# Minibinder edits against a Borreliaceae metallo-beta-lactamase domain protein

The target is a metallo-beta-lactamase domain-containing protein from Borreliaceae, and the binder is an 89-residue minibinder.

Target sequence: MKLKNFILGDIRTNSYVIYSEDLLIRDAIIIDIGQHPIKLIDFLENENLLPKKLFLTHTHFDHIAGLPLLLKRYKDIKVYVHKEEFKGFFSSKHNLSYLIGDDGFCLKEDIGFDYEFVCDGDLVEFLDTKIEIFFVPGHSPGSISYRVEDMFFSGDVLFKGSIGRTDFFHSDYDVLCSSLKKIDRVIKNGYKIYPGHGFPTNIEKERNLNLSFIKAISQ

Starting binder: GFIFKFYKNLKNPKKFKKIVKNHKEMLKKAEKQVGVEPDEEIKKKLENSDPDEFLKLLGEYRGKLLKKQGVDVDQFESKQEFLELIFIL

Here is the predicted structure of the unmutated complex.
């Protein structure tokens, strides 16, 4: 599988396109969709890729901000999300955009799109591989990480040198610590980590150098 | 973008009052999560601040709380990076 990262919007949210090495295969998937995804859409068009599935790590506003434009271009894309995150599509409080003012971000209630709820341990097929679902709450109540081959898309749970914030109304530090312990247990050496913000890393570096991660898994 | 919209909303008195209220409520949760005594004086200062003073006070106090959670807040060299901290980390 090939991977392309797009840093989207002024909050600098990572959106990832995963697609085949075989140039005859058009099918692609996307993980998170940041604001103004024009460069991501241009890439899909220039590479003759058709995104079939969008996987959301969570529905904080910066990870879903590009969804209206994406749906306008690709009406049949299927959106995968945890059920606890669904209200974030339509609530500025639950997606945290209320913190920027009354004119935050929400999808219009009549937007209509194809979606499916995912649960911990689910496997979603994509070409000759599987997208593995990890329920990792704490940063948000329905945060999901995705494993595709040797790639782990951590969302806003684990960053290079940091961990997710838990100072929001729907977040919980002790729950995040349990999720980080789960990640430490199930993600082996050799896995690459692709976070919702910042640079990629690997689990070895975070175990040795990330003080917040080390503290969290020692709780 | 969202950070630009935030700055625009700070200049509107009605929206500013609501922004202050919402961030004060978030700070109460943050204090509980970190396990520090609530700082009611800083919340009073935030309530009585203008937009520029609000950003400075909010950033300083949230930076303090995030540092106690192990976030490296000293790595930020610009106001833009600091505002990104308010929304991301």

## The site

Every structure here is a model, and every effect on binding is a computational prediction, not a measurement.

The target surface is mixed. One part is greasy: I11, F61, A65, L99, I100 and F105. Around it lie acids (D10, D102, D103, D167), the bases R12 and R165, and exposed backbone that can hydrogen-bond. Proteins of this fold typically hold metal ions in an active site lined with histidines and aspartates.

In the starting model, binder helix 1 sets F2 among I11, F61, A65 and F105, while F6 rests on I100. Helix 2 runs along Y98, L99 and the stretch from D167 to Y173. Helix 4 brings R62 near R165 and D167, and helix 5 places F87 over I11 and I100.

Each mutant below is built on the incumbent, the best design so far, and compared with it.

## M26L

M26 sits in binder helix 2, where its side chain rests on target L99 and F168. The edit swaps one greasy side chain for another, branched and without sulfur.

The result is a predicted gain, and L26 is carried forward. It keeps L99 and F168 and adds contact with D167. Nearby, binder Q33 now hydrogen-bonds to T166, through both that residue's side chain and its backbone. A likely reason is that leucine preserves the greasy contact this spot already relies on.

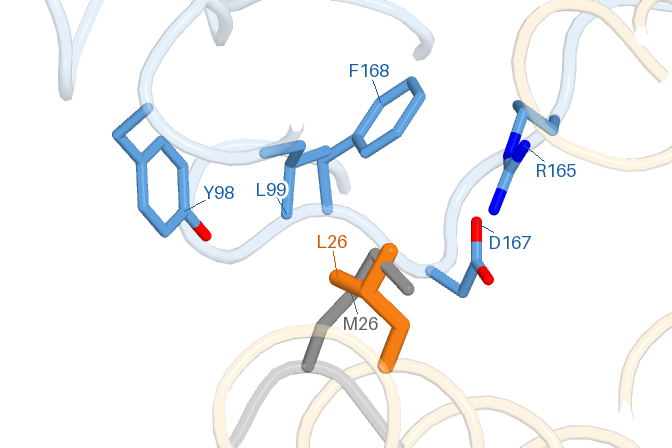
M26L beside target residues Y98, L99, R165, D167 and F168, with the old side chain in gray, the new one in orange and the target's residues in blue. Dashes in these pictures mark polar contacts in a single prediction; the text counts only contacts that most of the models share.

## F2M and R62Q

This mutant carries two edits far apart on the binder. F2, at the start of helix 1, lies against target I11, Q35, F61, A65, I100 and F105, and its backbone hydrogen-bonds to D10. R62, in helix 4, forms a salt bridge with D167 but also sits close to R165, which has the same charge.

The pair brings no real predicted change, so the incumbent stays. M2 keeps the backbone bond and most of the greasy pocket, losing A65 and I100 and touching D62. Q62 has only faint contact with R165 and D167. Methionine is also large and greasy, which probably helps it stand in for phenylalanine.

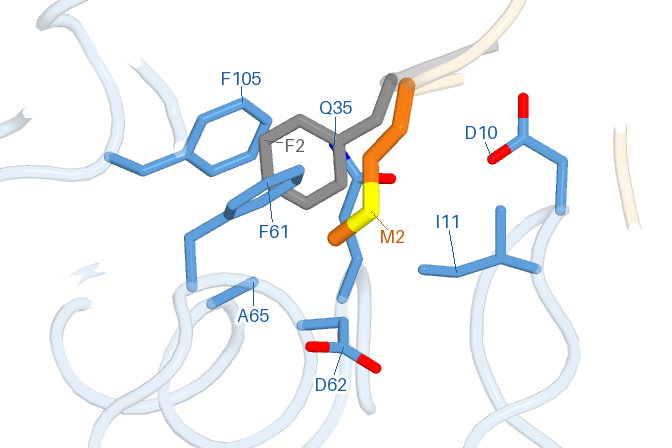
F2M beside target residues D10, I11, Q35, F61, D62, A65 and F105.

## F6K

F6 is one helical turn along from F2, and its ring rests on target I100. The edit puts a long, positively charged side chain there.

A predicted loss follows, and F6 stays. K6 makes no lasting contact with the target, and L26 also loses its touch on D167. The likely reason is polarity: a charged lysine is a poor partner for greasy I100.

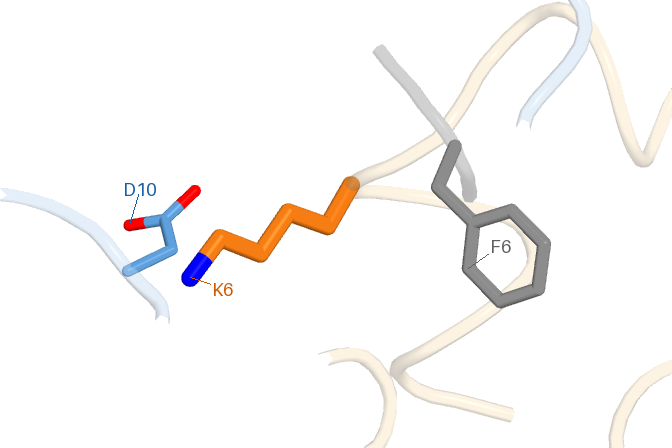
F6K, with the old binder laid onto the new pose, beside target residue D10.

## N22S

N22 faces target Y98 from binder helix 2. In the incumbent it touches that residue without a hydrogen bond. Serine is smaller but still polar.

The mutant is predicted to do about as well as the incumbent, which is kept. S22 still lies against Y98, so the contact survives the smaller side chain, and that may be why little changes.

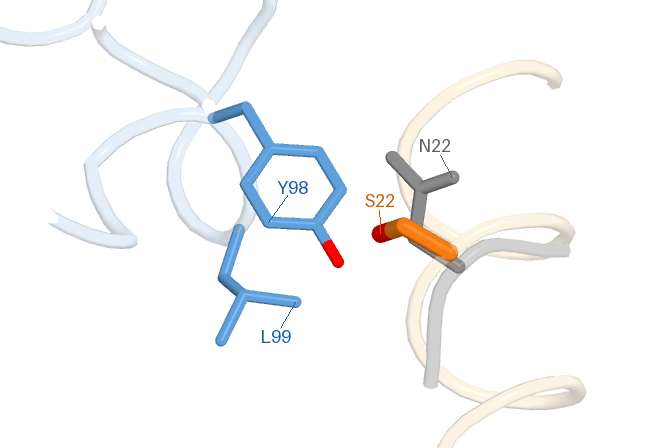
N22S beside target residues Y98 and L99.

## N22D and G70D

Here position 22 changes again, this time to an acid, together with G70 in a binder loop. N22 touches target Y98, while G70 only grazes L211 and S212.

Together the edits give a predicted loss, and neither is kept. On paper D70 does well: it forms a salt bridge with target K215, and its backbone hydrogen-bonds to S212. D22 still touches Y98. Elsewhere, F2 loses I100 and L26 loses D167. The contacts do not settle which edit is responsible, but the new salt bridge is evidently not enough to lift the pair.

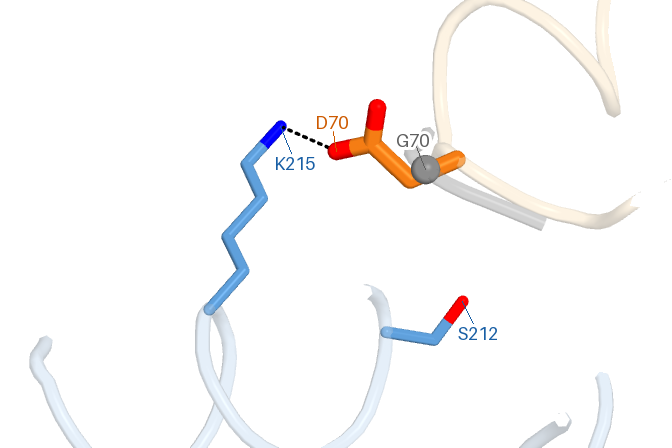
G70D beside target residues S212 and K215.

## R62Q

This mutant makes the helix 4 edit alone. R62 is pulled toward target D167 by opposite charge and pushed by R165, which carries the same charge. Glutamine is neutral.

The prediction is level with the incumbent, and R62 remains. Q62 has only slight contact with R165 and D167, while binder L66 picks up contact with R165. Removing an attraction and a repulsion together may leave little net effect.

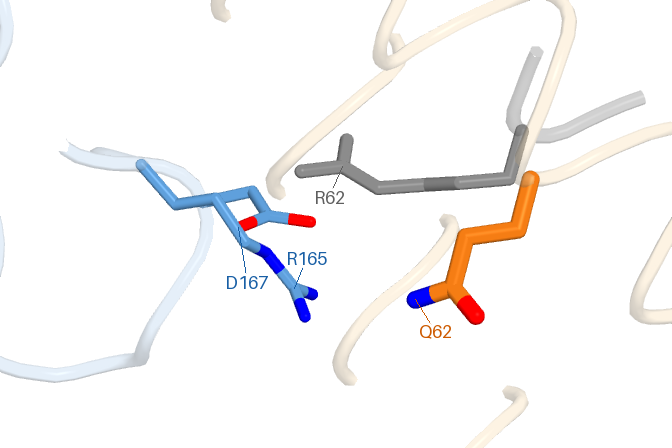
R62Q beside target residues R165 and D167.

## K18E

K18, in binder helix 2, forms a salt bridge with target D102. The edit reverses its charge, setting an acid near an acid.

Even so, there is no clear predicted change, and K18 stays. E18 makes no stable contact with the target, and Q80 loses its hydrogen bond to the backbone of D10. The contacts do not explain why losing the salt bridge costs so little; it may simply contribute little in this model.

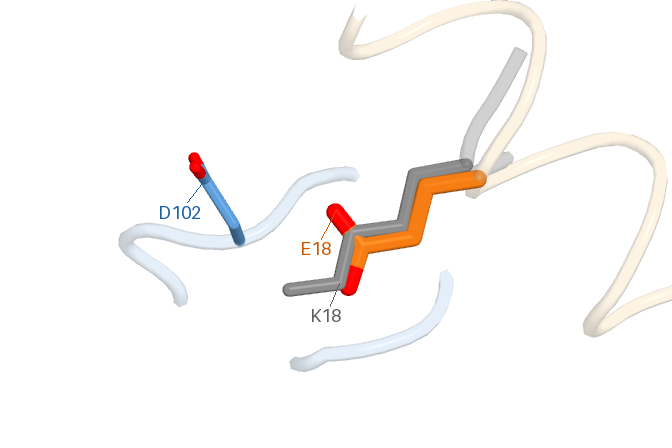
K18E beside target residue D102.

## I3F

I3 neighbors F2 in binder helix 1. Its side chain rests on target D10 and I11, and its backbone hydrogen-bonds to D10. Phenylalanine is larger and aromatic.

This edit brings a predicted gain, and F3 joins L26 in the incumbent. Yet F3 itself keeps only the backbone bond and loses the side-chain contact with D10 and I11. The improvements appear elsewhere: K15 forms a salt bridge with D103, K5 reaches G104 and Q33 touches D167, although L26 lets go of L99. The local contacts do not explain the gain.

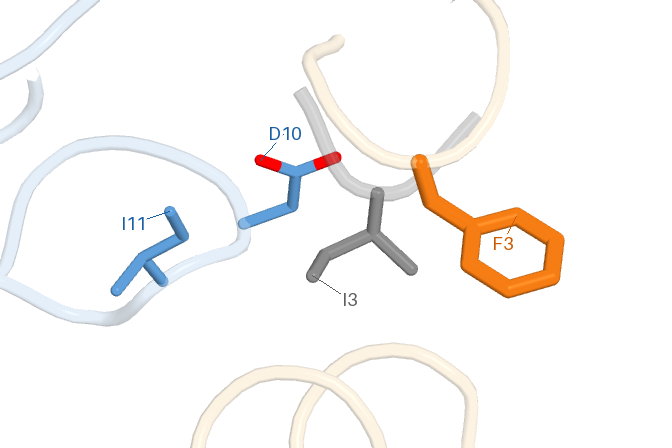
I3F beside target residues D10 and I11.

## F87V

F87, near the end of binder helix 5, lies against target L99 and I100. Valine is also greasy but much smaller, and it has no ring.

The mutant shows a predicted loss, so F87 is retained. V87 only brushes I100 and no longer meets L99. F3 does regain D10 and I11, and L26 regains L99, but K5 gives up I100 and G104. Valine is probably too small to fill the space the phenylalanine ring covers.

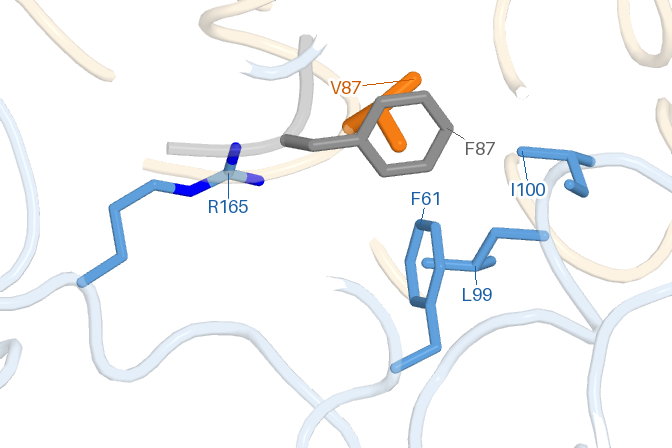
F87V beside target residues F61, L99, I100 and R165.

## G1N

G1 is the binder's first residue, in a loop, with slight contact to target D10 and Q35. Asparagine gives it a polar side chain.

The predicted effect is negligible, and G1 stays. N1 settles against D10, and L26 recovers L99. One more polar contact at a loose chain end probably adds little.

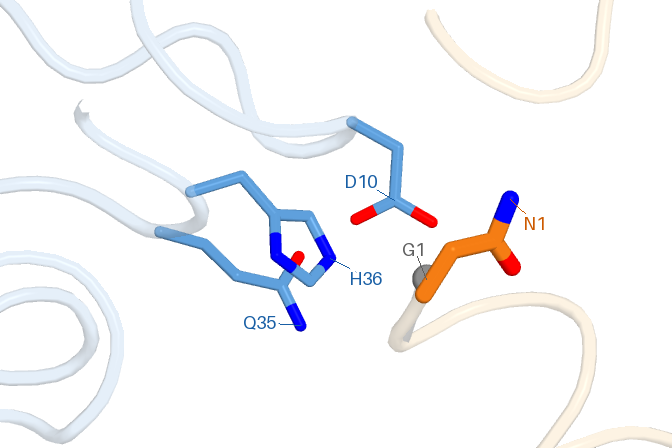
G1N beside target residues D10, Q35 and H36.

## Q33M

Q33 sits toward the end of binder helix 2. It hydrogen-bonds to the side chain and backbone of target T166 and lies against T166 and D167. Methionine is similar in length but cannot make those hydrogen bonds.

Neither a predicted gain nor a loss results, and Q33 is kept. M33 still rests on T166 and D167. Keeping that contact with a side chain of similar size may offset the lost hydrogen bonds.

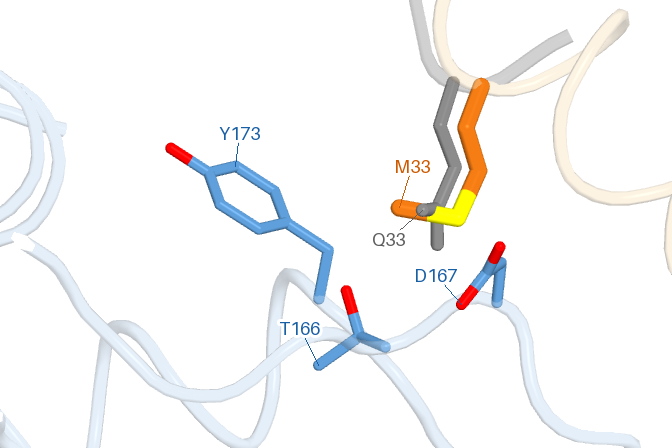
Q33M beside target residues T166, D167 and Y173.

## K29A and V71K

K29, in binder helix 2, touches target D167 and hydrogen-bonds to the backbone of F168 and S171. V71, in a loop, has no lasting target contact. One edit cuts a long charged side chain down to a methyl group, and the other adds a positive charge.

The combination earns a predicted gain, and both edits are carried forward. A29 still touches D167 but gives up the hydrogen bonds, while K71 comes lightly near S162. L26 regains L99, and the backbone of L89 bonds to R165. Since the edits were not tried apart, the credit cannot be divided, and the direct contacts alone do not account for it.

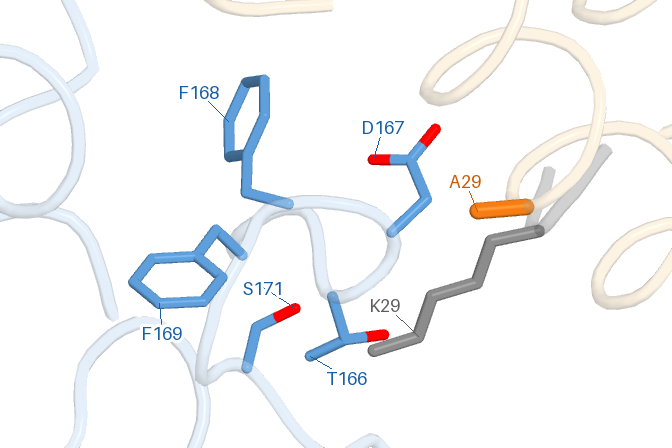
K29A beside target residues T166, D167, F168, F169 and S171.

## Q33I and K71Y

Q33 hydrogen-bonds to target T166, and K71 sits lightly by S162. Isoleucine is greasy and branched; tyrosine is aromatic and uncharged.

Together they produce a large predicted loss, and the incumbent stands. The model does not place this mutant reliably on the target, so there are no new contacts to interpret. Greasiness at position 33 is not a sufficient explanation, since methionine was tolerated there in an earlier incumbent. Isoleucine's shape, the tyrosine or the pairing could be at fault.

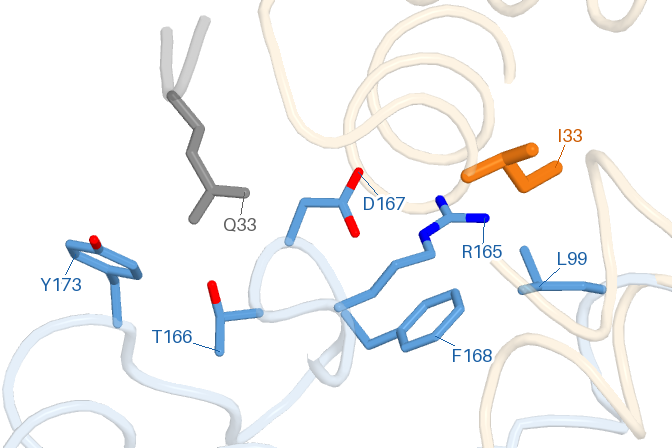
Q33I, laid onto the earlier design's pose, beside target residues L99, R165, T166, D167, F168 and Y173.

## Q80R

Q80, in binder helix 5, lies against target D10 and R12. Arginine brings a positive charge to a spot with one acid and one base nearby.

The prediction barely moves, and Q80 remains. R80 stays against R12, a residue of the same charge, and loses D10. Any benefit from the larger side chain may be offset by that repulsion.

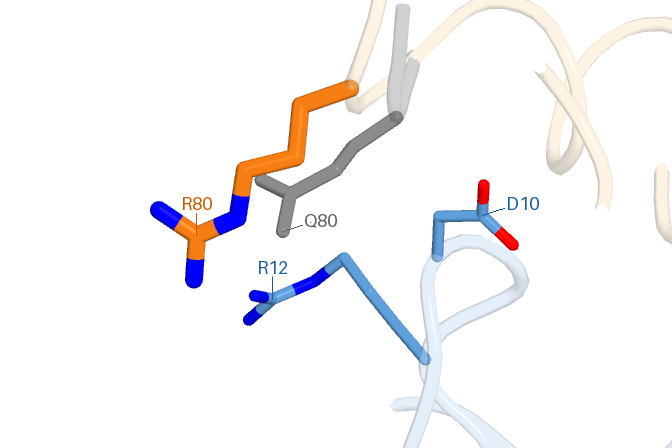
Q80R beside target residues D10 and R12.

## Q33H

Position 33 changes once more, from the glutamine that hydrogen-bonds to target T166 to a shorter, ring-bearing histidine.

This is a large predicted loss, and Q33 stays. H33 turns to S171, touching it and hydrogen-bonding to its backbone, and gives up T166. K71 gains hydrogen bonds to S162 and the backbone of I163, but K5 loses G104, L26 loses D167 and Q80 loses D10. Losing T166 altogether may matter, since M33 kept contact there without hydrogen bonds.

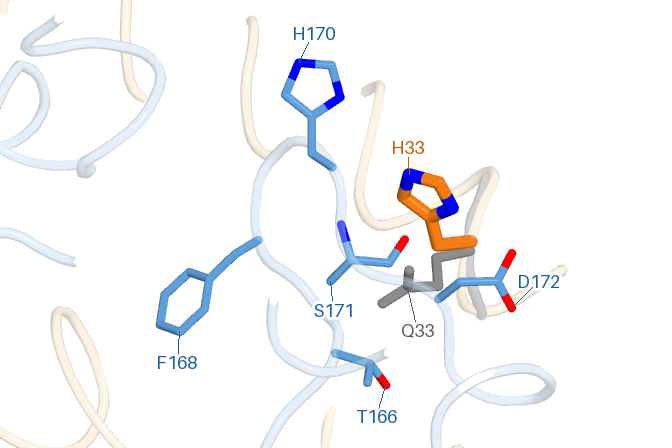
Q33H, with the old binder laid onto the new pose, beside target residues T166, F168, H170, S171 and D172.

## The final design

The overall best is the incumbent carrying M26L, I3F, K29A and V71K. It shows a large predicted gain over the start, with a confidently modelled interface.

Final binder: GFFFKFYKNLKNPKKFKKIVKNHKELLKAAEKQVGVEPDEEIKKKLENSDPDEFLKLLGEYRGKLLKKQGKDVDQFESKQEFLELIFIL

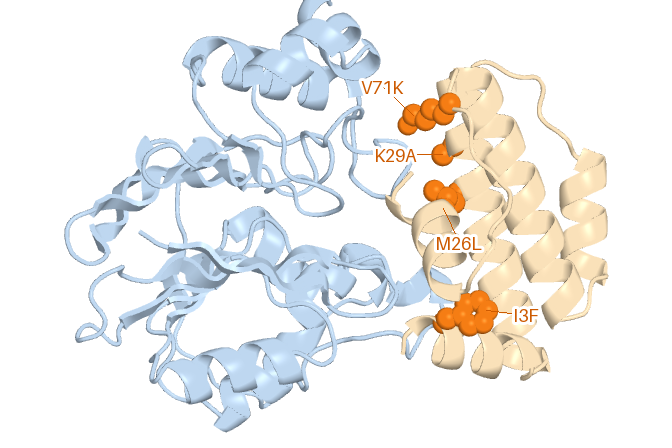
The whole final complex, with the target in pale blue, the binder in pale orange and the side chains that differ from the start as orange spheres.

## What this target wants from a binder

The predictions favor a greasy core facing I11, F61, L99, I100 and F168. Binder positions 2, 6, 26 and 87 carry it. Position 6 needs a greasy side chain rather than lysine, and position 87 needs the bulk of phenylalanine rather than valine. Leucine is preferred to methionine at 26. Position 2 seems to accept methionine, though that was seen only alongside R62Q. Phenylalanine is favored at 3, for reasons its own contacts do not show.

Position 33 calls for a side chain that stays against T166. Glutamine does this with hydrogen bonds, and methionine does it without them. Histidine is best avoided, as is isoleucine combined with Y71, though the blame within that pair is open.

Around this core, charge looks less decisive. Basic residues suit the acids D102, D103 and D167, but losing the salt bridge from position 18 or 62 changes little. Serine is tolerated at 22 and arginine at 80. Alanine at 29 with lysine at 71 is favored only as a pair, and the acids at 22 and 70 are disfavored only as a pair. A new salt bridge at the rim is no substitute for a well-filled center.